# Reading a Binder Interface, One Substitution at a Time

The target is the Peptidase M15A C-terminal domain-containing protein, possibly a single domain of it.

Target sequence: MAMLSAHFSESEFACKHCGELPAYGISSALLTGLERLRARLGRPINITSGYRCPVHNAAVGGVSNSQHVAGTAADIYVDGVSTRELARICKQIFDGVGTYVSQGFVHVDMRAGGSVPGYYLWEG

Starting binder sequence: ALSDDEARARLRREGERIFDAARARGETDHNAVGRRMFMNASKIFGPEMVRYYRIFVRVYRELAAEYA

Modelled complex:
């Protein structure tokens, strides 16, 4: 199993429809943020969506400059942590945080390399 | 819509500009440069980026090798 960081593997980020990672790799800032989050929570992080190739992204209605296509984003949940609590903690780590309570996940991204935690916030 | 050759030429020009700027500031992480190149291309081509993505990948790989 090829690892991108201590606790996160390549397969966890591969596009669900093409099976590939982006040519420009998964953002190291994203991986660092996810490792920090995992350490903070003491719990595994489940990734439901990492990289989306442009074809898959278009098929699901994503914008052409999606952070998932850029390899800077992940949709996550953590067993035993409510979506709102997870989002609140993520806002201290990630530049972008989208809270999707009805769908049970949080979108996190490092669109500014981790330089502006909690700056880009929305709810789905 | 641009032909494949026109899109390749545009992607090459934009990519060279981005790689030149990265080298001038001492940036050696070509993944970060490639991601920046992708975001720029997405802005230029909008929804048509899916059409040119494979060309983009090839141009990115060529530039990363040349600037290594």
């Amino acid at each position: 199993m090829a690892m991108l960081s201590a606790h996160f593997s390549e397969s966890e980020f591969a596009c669900k429809h093409c099976g590939e990672l982006p040519a420009y790799g998964i953002s190291s800032a994203l991986l660092t943020g996810l490792e920090r989050l995992r350490a903070r929570l003491g719990r595994p992080i489940n990734i439901t969506s990492g990289y989306r190739c442009p074809v898959h992204n278009a098929a699901v209605g994503g914008v052409s400059n999606s952070q998932h296509v850029a390899g800077t984003a992940a949709d996550i949940y953590v067993d035993g942590v409510s979506t709102r609590e997870l989002a609140r903690i993520c806002k201290q780590i990630f530049d972008g945080v989208g809270t999707y309570v009805s769908q049970g996940f949080v979108h996190v991204d490092m669109r500014a390399g981790g330089s502006v935690p909690g700056y880009y916030l929305w709810e789905g | 819509a641009l032909s494949d050759d026109e899109a390749r030429a545009r992607l090459r020009r934009e990519g060279e500009r981005i790689f030149d700027a990265a080298r001038a500031r001492g940036e050696t992480d070509h993944n970060a440069v490639g991601r920046r190149m992708f975001m720029n291309a997405s802005k230029i081509f909008g929804p048509e980026m899916v059409r040119y993505y494979r060309i983009f990948v090839r141009v990115y790989r060529e530039l990363a090798a040349e600037y290594a």

Structures and binding effects alike are computed here, not measured, so none of them should be read as an experimental finding.

## 1. N31F + R61E

Problem: The starting design is the first working design. If N31F + R61E were made in it, would binding to the target suffer?

Solution: Yes, binding is predicted to suffer. Binder residue N31, on helix 2, rests against the target's Y24, and F31 does the same. R61, on helix 3, only grazes the target's A23, and so does E61. Elsewhere, the binder's Y53 gains an H-bond to Y24, while R35 loses its H-bond to the backbone of the target's A70. That lost bond may matter, but the two substitutions came together and neither can be blamed alone. The working design keeps N31 and R61.

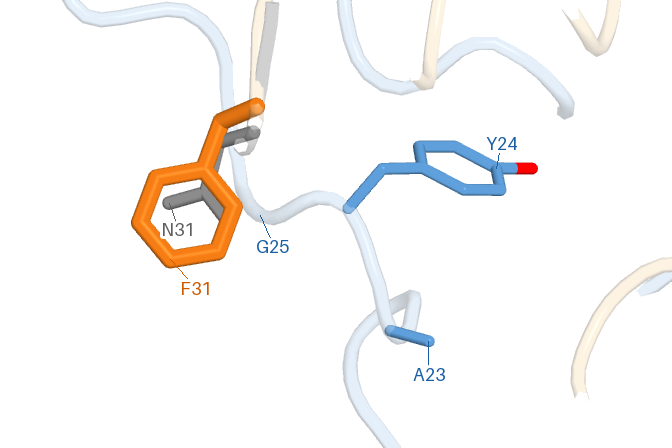
Close-up of N31F, with the old side chain gray, the new one orange and the target's A23, Y24 and G25 blue. Each close-up shows one of several predicted models, with close polar atoms joined by dashes; the discussion ignores those that don't recur across predictions.

## 2. S42A

Problem: I'd welcome your opinion on whether S42A pushes the binder's affinity up or down.

Solution: Up, according to the model. S42 sits on helix 2 of the binder, where it makes an H-bond to the backbone of the target's S64 and lies against N65. A42 gives up the H-bond and keeps the N65 contact. Losing an H-bond and still gaining looks odd; one inference is that burying a polar hydroxyl here costs more than its bond returns. S42A is carried forward into the working design.

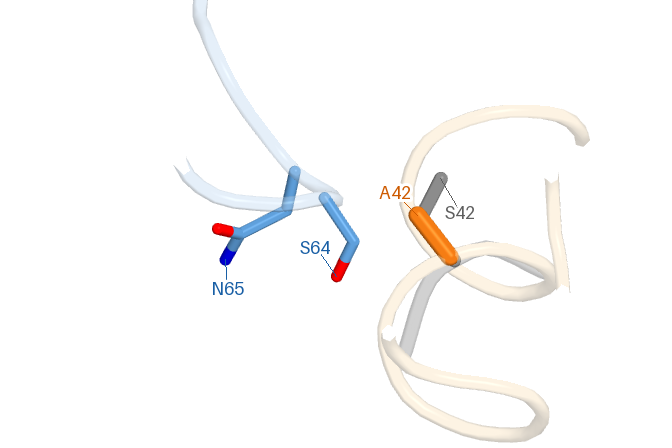
Close-up of S42A beside the target's S64 and N65.

## 3. F38Y

Problem: True or false: relative to the working design, F38Y would favor binding to the target.

Solution: False; predicted binding is about the same. F38, in the middle of helix 2, nestles against the target's Y24, V69 and A70. Y38 keeps Y24 and V69, loses A70, and makes an H-bond to the backbone of S64. Nearby, the binder's A42 now touches S64 and bonds to it through its own backbone, while R35 drops its H-bond to the backbone of A70. Gains and losses plausibly cancel. The working design keeps F38.

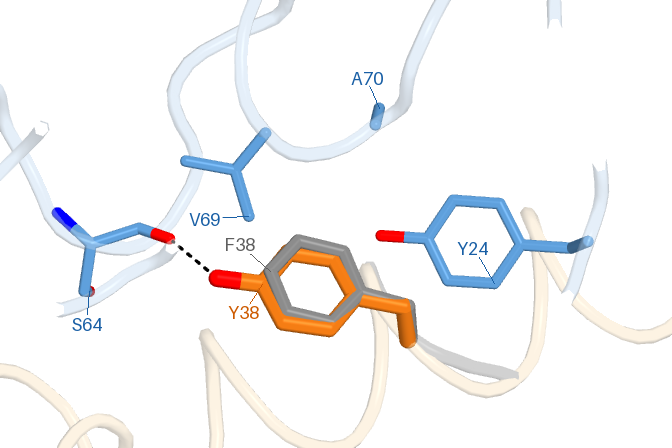
Close-up of F38Y with the target's Y24, S64, V69 and A70.

## 4. A42E + G46A

Problem: Is A42E + G46A harmful or helpful to the complex with the target?

Solution: Harmful, and by a large margin in the prediction. Position 42, now alanine, lies against the target's N65, and E42 still does. G46, in the loop after helix 2, just brushes S64, as does A46. The one contact lost is between the binder's M39 and N65. A likely reason is that a larger, charged side chain suits position 42 poorly, though this variant cannot separate it from G46A. Neither substitution is kept.

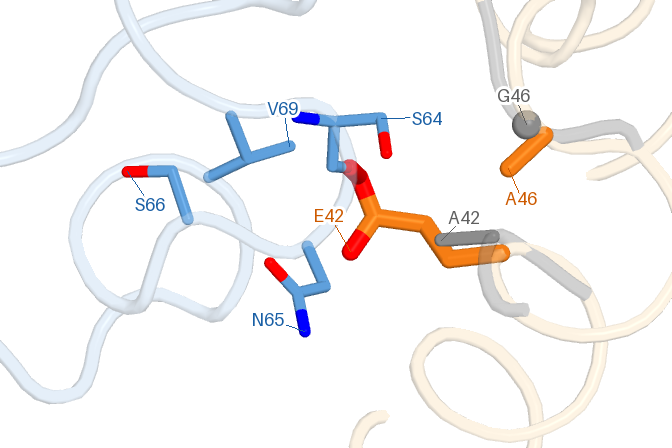
Close-up of A42E + G46A near the target's S64, N65, S66 and V69.

## 5. N31W + R35A

Problem: Is N31W + R35A something I'd regret ordering, binding-wise?

Solution: Probably; predicted binding gets far worse. W31 reaches well beyond N31: it keeps Y24, adds the target's I26, S27 and T72, and makes an H-bond to the backbone of A70. R35, one helical turn along, had H-bonds to the backbone of Y24, G25 and A70, plus contacts with Y24, S27, A70 and T72. A35 retains only the contact with Y24. The binder's V57 also loses A23. The new tryptophan contacts evidently don't make up the difference, and the loss of arginine's polar reach is the likelier cause, though the pair was not split. The working design keeps N31 and R35.

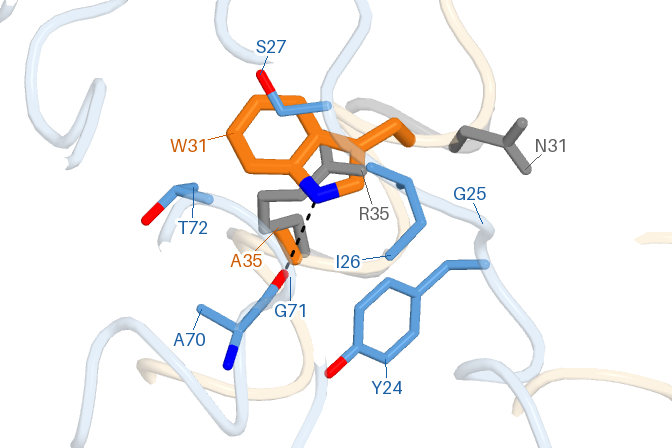
Close-up of N31W + R35A around the target's Y24, G25, I26, S27, A70, G71 and T72.

## 6. Y53W

Problem: If Y53W were made, would binding to the target suffer?

Solution: No, binding is predicted to improve. Y53, on helix 3 of the binder, makes an H-bond to the target's Y51 and rests on P54. W53 gives up that bond, keeps P54, and adds Y24 and V69. The binder's F38 also picks up N65. On the other side of the ledger, R35 loses its H-bond to the backbone of A70, and V57 loses A23. The inference is that a broad aromatic surface against Y24, P54 and V69 is worth more here than one H-bond. Y53W joins S42A in the working design.

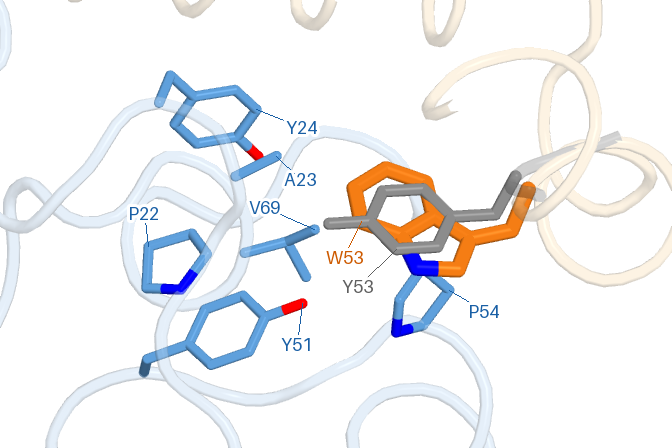
Close-up of Y53W facing the target's P22, A23, Y24, Y51, P54 and V69.

## 7. R35V + W53I

Problem: I'd welcome your opinion on whether R35V + W53I pushes the binder's affinity up or down.

Solution: Down, and far down, in the model's view. In the working design, R35 makes H-bonds to the backbone of the target's Y24 and G25 and touches Y24, S27 and A70, while W53 covers Y24, P54 and V69. With V35 and I53, the model no longer settles on a trustworthy placement, so there are no new contacts to read. The variant removes a charged, bond-forming side chain and a large aromatic one together; which loss matters more stays open. Both original residues remain.

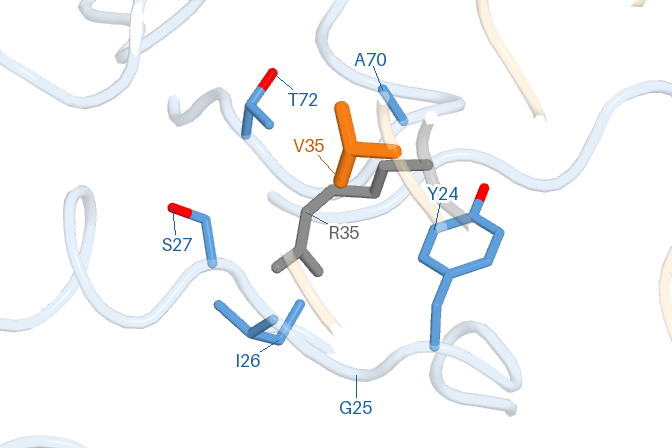
Close-up of R35V by the target's Y24, G25, I26, S27, A70 and T72.

## 8. W53F

Problem: True or false: relative to the working design, W53F would favor binding to the target.

Solution: False; it is predicted to disfavor binding. W53 touches the target's Y24, P54 and V69, whereas F53 holds on to P54 alone. Phenylalanine is aromatic too, but smaller, and the lost contacts suggest that size matters at this position. The working design keeps W53.

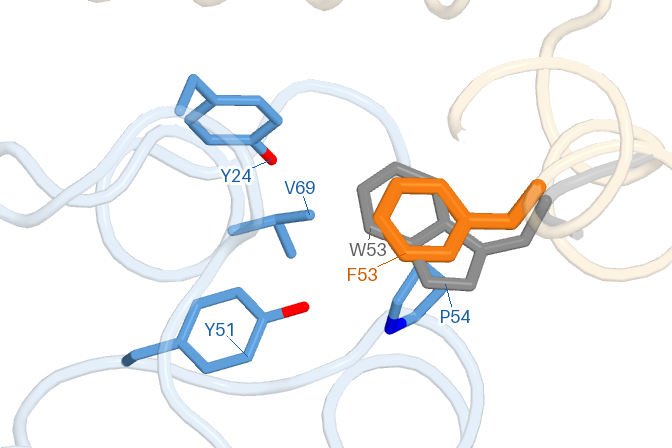
Close-up of W53F with the target's Y24, Y51, P54 and V69.

## 9. F38A + V50L

Problem: Is F38A + V50L harmful or helpful to the complex with the target?

Solution: Harmful, with a large predicted loss. F38 now touches the target's Y24, N65, V69 and A70; A38 keeps only Y24. V50, near the start of helix 3, sits on P54, and so does L50. Some neighbors adjust: R35 regains its H-bond to the backbone of A70 and touches T72, and M39 reaches V69, but W53 lets go of V69. The shrunken side chain at position 38 is the likelier culprit, although V50L was not tested apart from it. F38 and V50 stay.

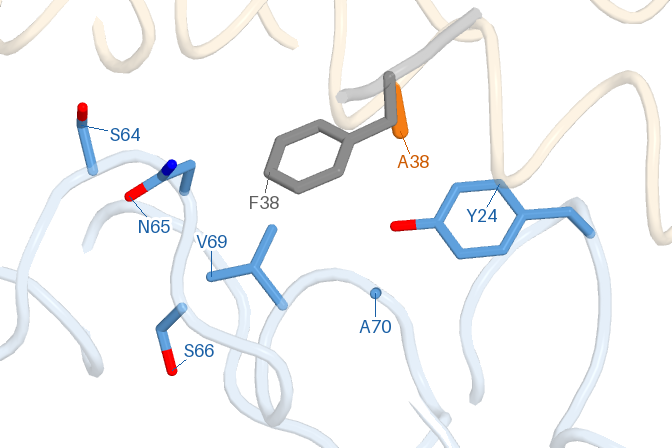
Close-up of F38A among the target's Y24, S64, N65, S66, V69 and A70.

## 10. F38Y

Problem: Is F38Y, now beside W53, something I'd regret ordering, binding-wise?

Solution: Probably; predicted binding gets worse. The same substitution was neutral when position 53 was tyrosine. Y38 again keeps the target's Y24 and V69 and makes an H-bond to the backbone of S64, but it loses N65 and A70. A42 gains S64, and W53 loses V69. That last contact did not exist in the earlier test, which may be why the same change now costs something. F38 is retained.

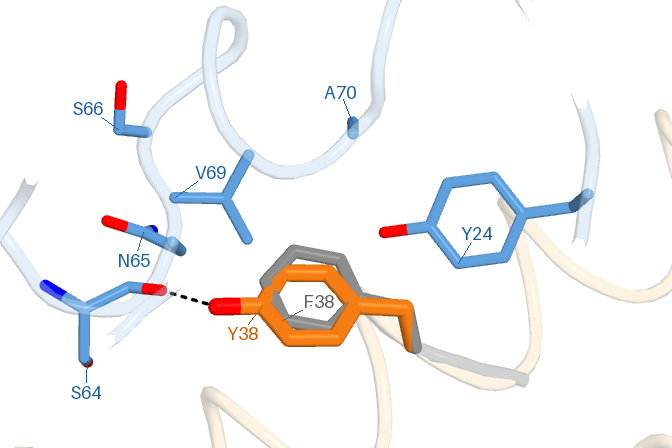
Close-up of F38Y with the target's Y24, S64, N65, S66, V69 and A70.

## 11. Y60R + R61E

Problem: If Y60R + R61E were made, would binding to the target suffer?

Solution: Yes, by a large predicted margin. Y60, on helix 3, lies against the target's A23 and Y24, and R60 touches the same two residues. R61's faint touch on A23 disappears with E61. R35 regains its H-bond to the backbone of A70, yet F38 loses N65 and W53 loses V69. Swapping an aromatic ring for a charged chain at position 60 may hurt, but reversing the charge next door may as well. The working design is unchanged.

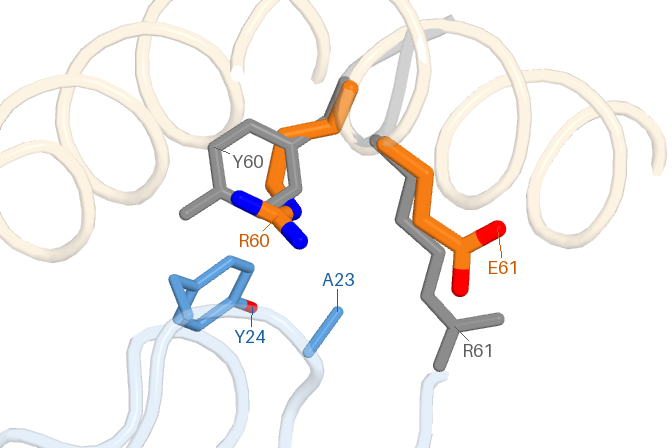
Close-up of Y60R + R61E beside the target's A23 and Y24.

## 12. N31M

Problem: I'd welcome your opinion on whether N31M pushes the binder's affinity up or down.

Solution: Down, by prediction. N31 touches the target's Y24, and M31 touches it too, with no other contact changing. The contacts therefore don't explain the drop. What can be said is that a greasier side chain brings no predicted benefit here. N31 stays.

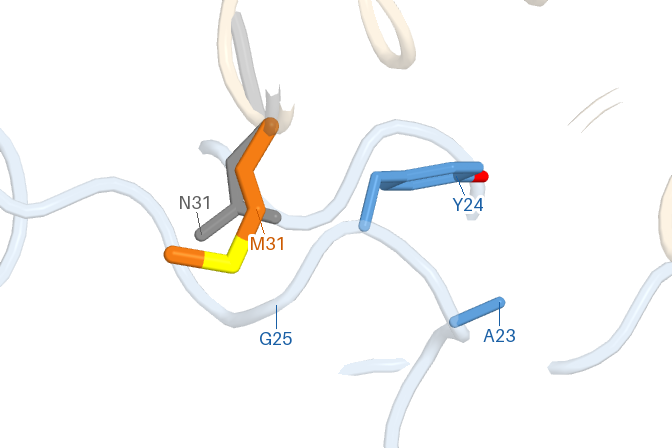
Close-up of N31M near the target's A23, Y24 and G25.

## 13. F56T

Problem: True or false: relative to the working design, F56T would favor binding to the target.

Solution: False; it is predicted to disfavor binding. F56, on helix 3, rests on the target's Y24, and T56 has no lasting contact with the target. The effect spreads: F38 loses N65, V69 and A70. R35 regains its H-bond to the backbone of A70 and touches T72, and M39 reaches A70, but these gains don't rescue the variant. Losing a large aromatic surface beside Y24 is the probable reason. F56 is kept.

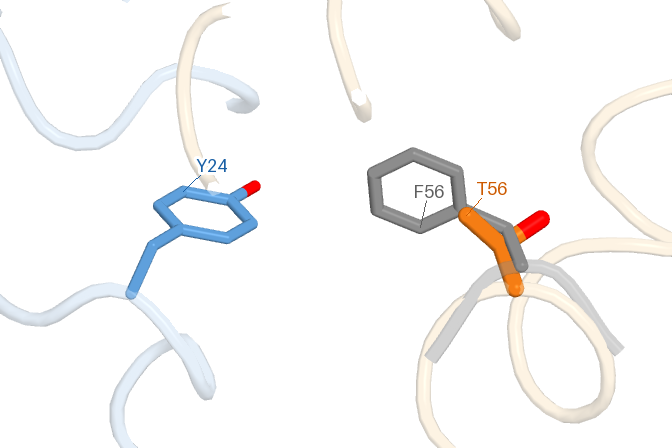
Close-up of F56T facing the target's Y24.

## 14. R35Y

Problem: Is R35Y harmful or helpful to the complex with the target?

Solution: Harmful, and strongly so in the prediction. R35's H-bonds to the backbone of the target's Y24 and G25 vanish, along with its contacts to Y24 and S27. Y35 instead touches A70 and T72 and makes an H-bond to the backbone of R111. Around it, the binder's D29 bonds to the target's S28, and N31 bonds to the backbone of G25 and touches I26, but N31 and F38 both lose Y24. New bonds don't compensate, which suggests that arginine's particular set of contacts is hard to replace. R35 remains.

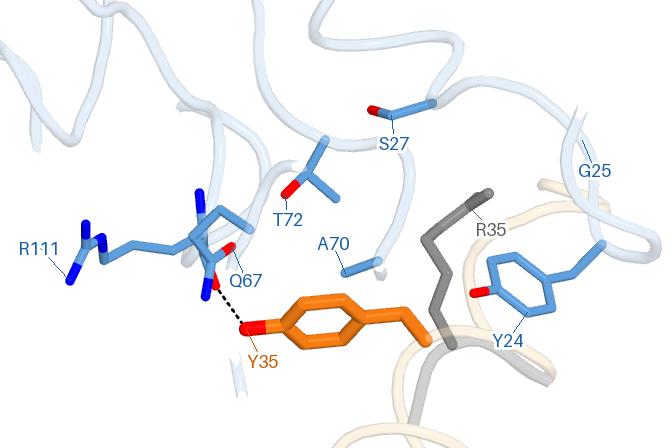
Close-up of R35Y with the target's Y24, G25, S27, Q67, A70, T72 and R111.

## 15. R61F

Problem: Is R61F something I'd regret ordering, binding-wise?

Solution: Probably; predicted binding gets worse. R61 only skims the target's A23, whereas F61 makes a proper contact with it. Meanwhile W53 loses V69. A gain at the rim may be paid for by a loss nearer the center, though that is only an inference. R61 stays.

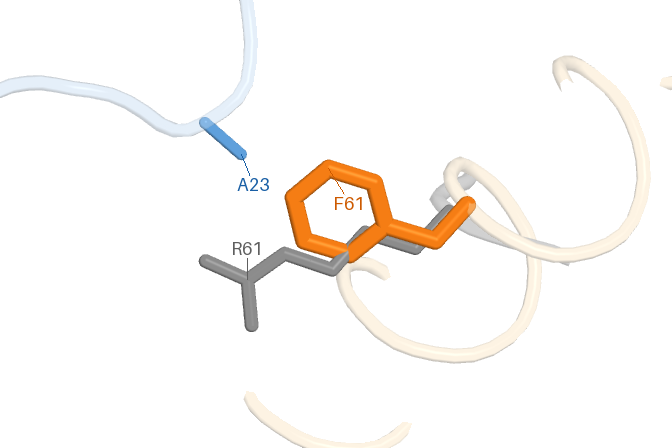
Close-up of R61F beside the target's A23.

## 16. N31F + G46Y

Problem: If N31F + G46Y were made, would binding to the target suffer?

Solution: Yes, predicted binding falls far. Yet F31 touches the target's Y24 just as N31 does, and Y46 grazes S64 just as G46 does. Nothing in the contacts accounts for so large a loss, and the pair can't be untangled. Both original residues are kept.

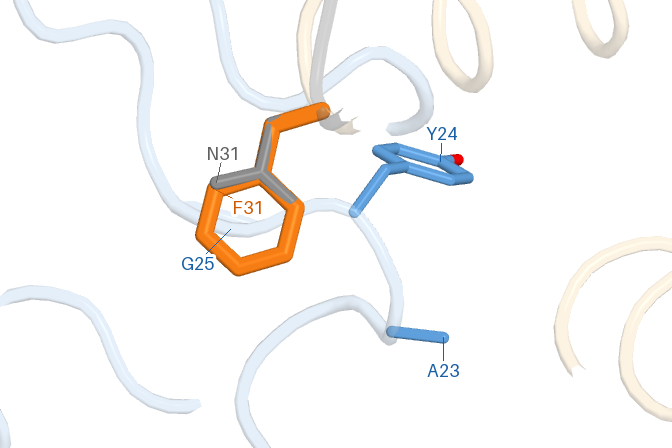
Close-up of N31F near the target's A23, Y24 and G25.

## 17. A32E + M39F

Problem: I'd welcome your opinion on whether A32E + M39F pushes the binder's affinity up or down.

Solution: Up, the model predicts. Position 32, on helix 2, has no lasting contact with the target as either alanine or glutamate. M39, on the same helix, touches the target's N65; F39 keeps that and adds Q67 and A70. R35 also regains its H-bond to the backbone of A70. The aromatic ring's wider contact is a plausible source of the gain, but A32E's share is unknown. Both substitutions are carried forward.

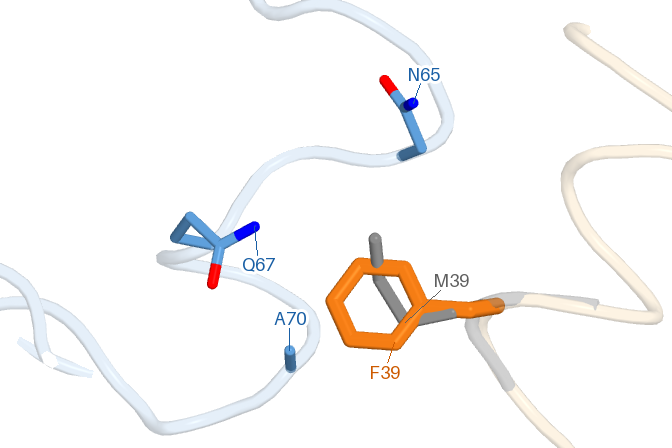
Close-up of M39F with the target's N65, Q67 and A70.

## The final design

The last working design is the best overall. It carries A32E, M39F, S42A and Y53W, and is predicted to bind far better than the starting design.

Final binder sequence: ALSDDEARARLRREGERIFDAARARGETDHNEVGRRMFFNAAKIFGPEMVRYWRIFVRVYRELAAEYA

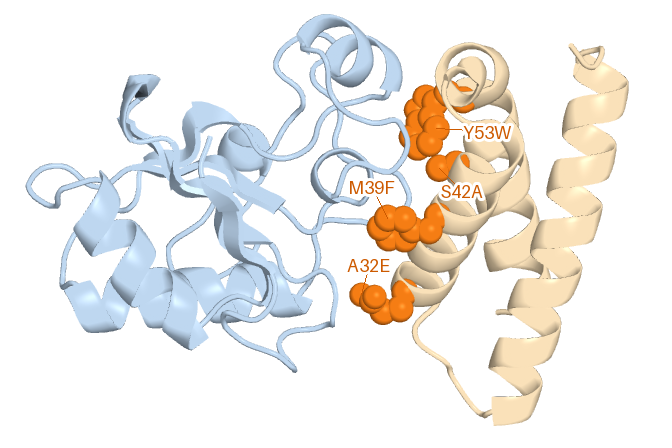
The whole final complex, with the target pale blue, the binder pale orange and the side chains that differ from the start shown as orange spheres.

## What this target wants from a binder

The predictions favor an aromatic patch around the target's Y24, V69 and A70, extending to P54. At position 53, tryptophan is preferred over both tyrosine and phenylalanine. Phenylalanine is favored at 38, where tyrosine is neutral at best, and at 56, where threonine loses its grip. Phenylalanine at 39 looks promising, though it was tested only with A32E.

Position 35 favors arginine, which makes H-bonds to the target's backbone around Y24 and G25. Tyrosine alone is far worse there, and the alanine and valine variants, each paired with another substitution, fare no better.

Position 42 favors a small, uncharged side chain: alanine beats serine, and glutamate came with a large loss, though alongside G46A.

The predictions give no support for larger, greasier residues at 31, or for replacing R61. Tyrosine at 60 and valine at 50 are best left alone for now, since their substitutions were tested only in pairs. The broader caution is to avoid trading central aromatic surface or R35's bonds for new contacts elsewhere: in these predictions, extra contacts often fail to repay the loss.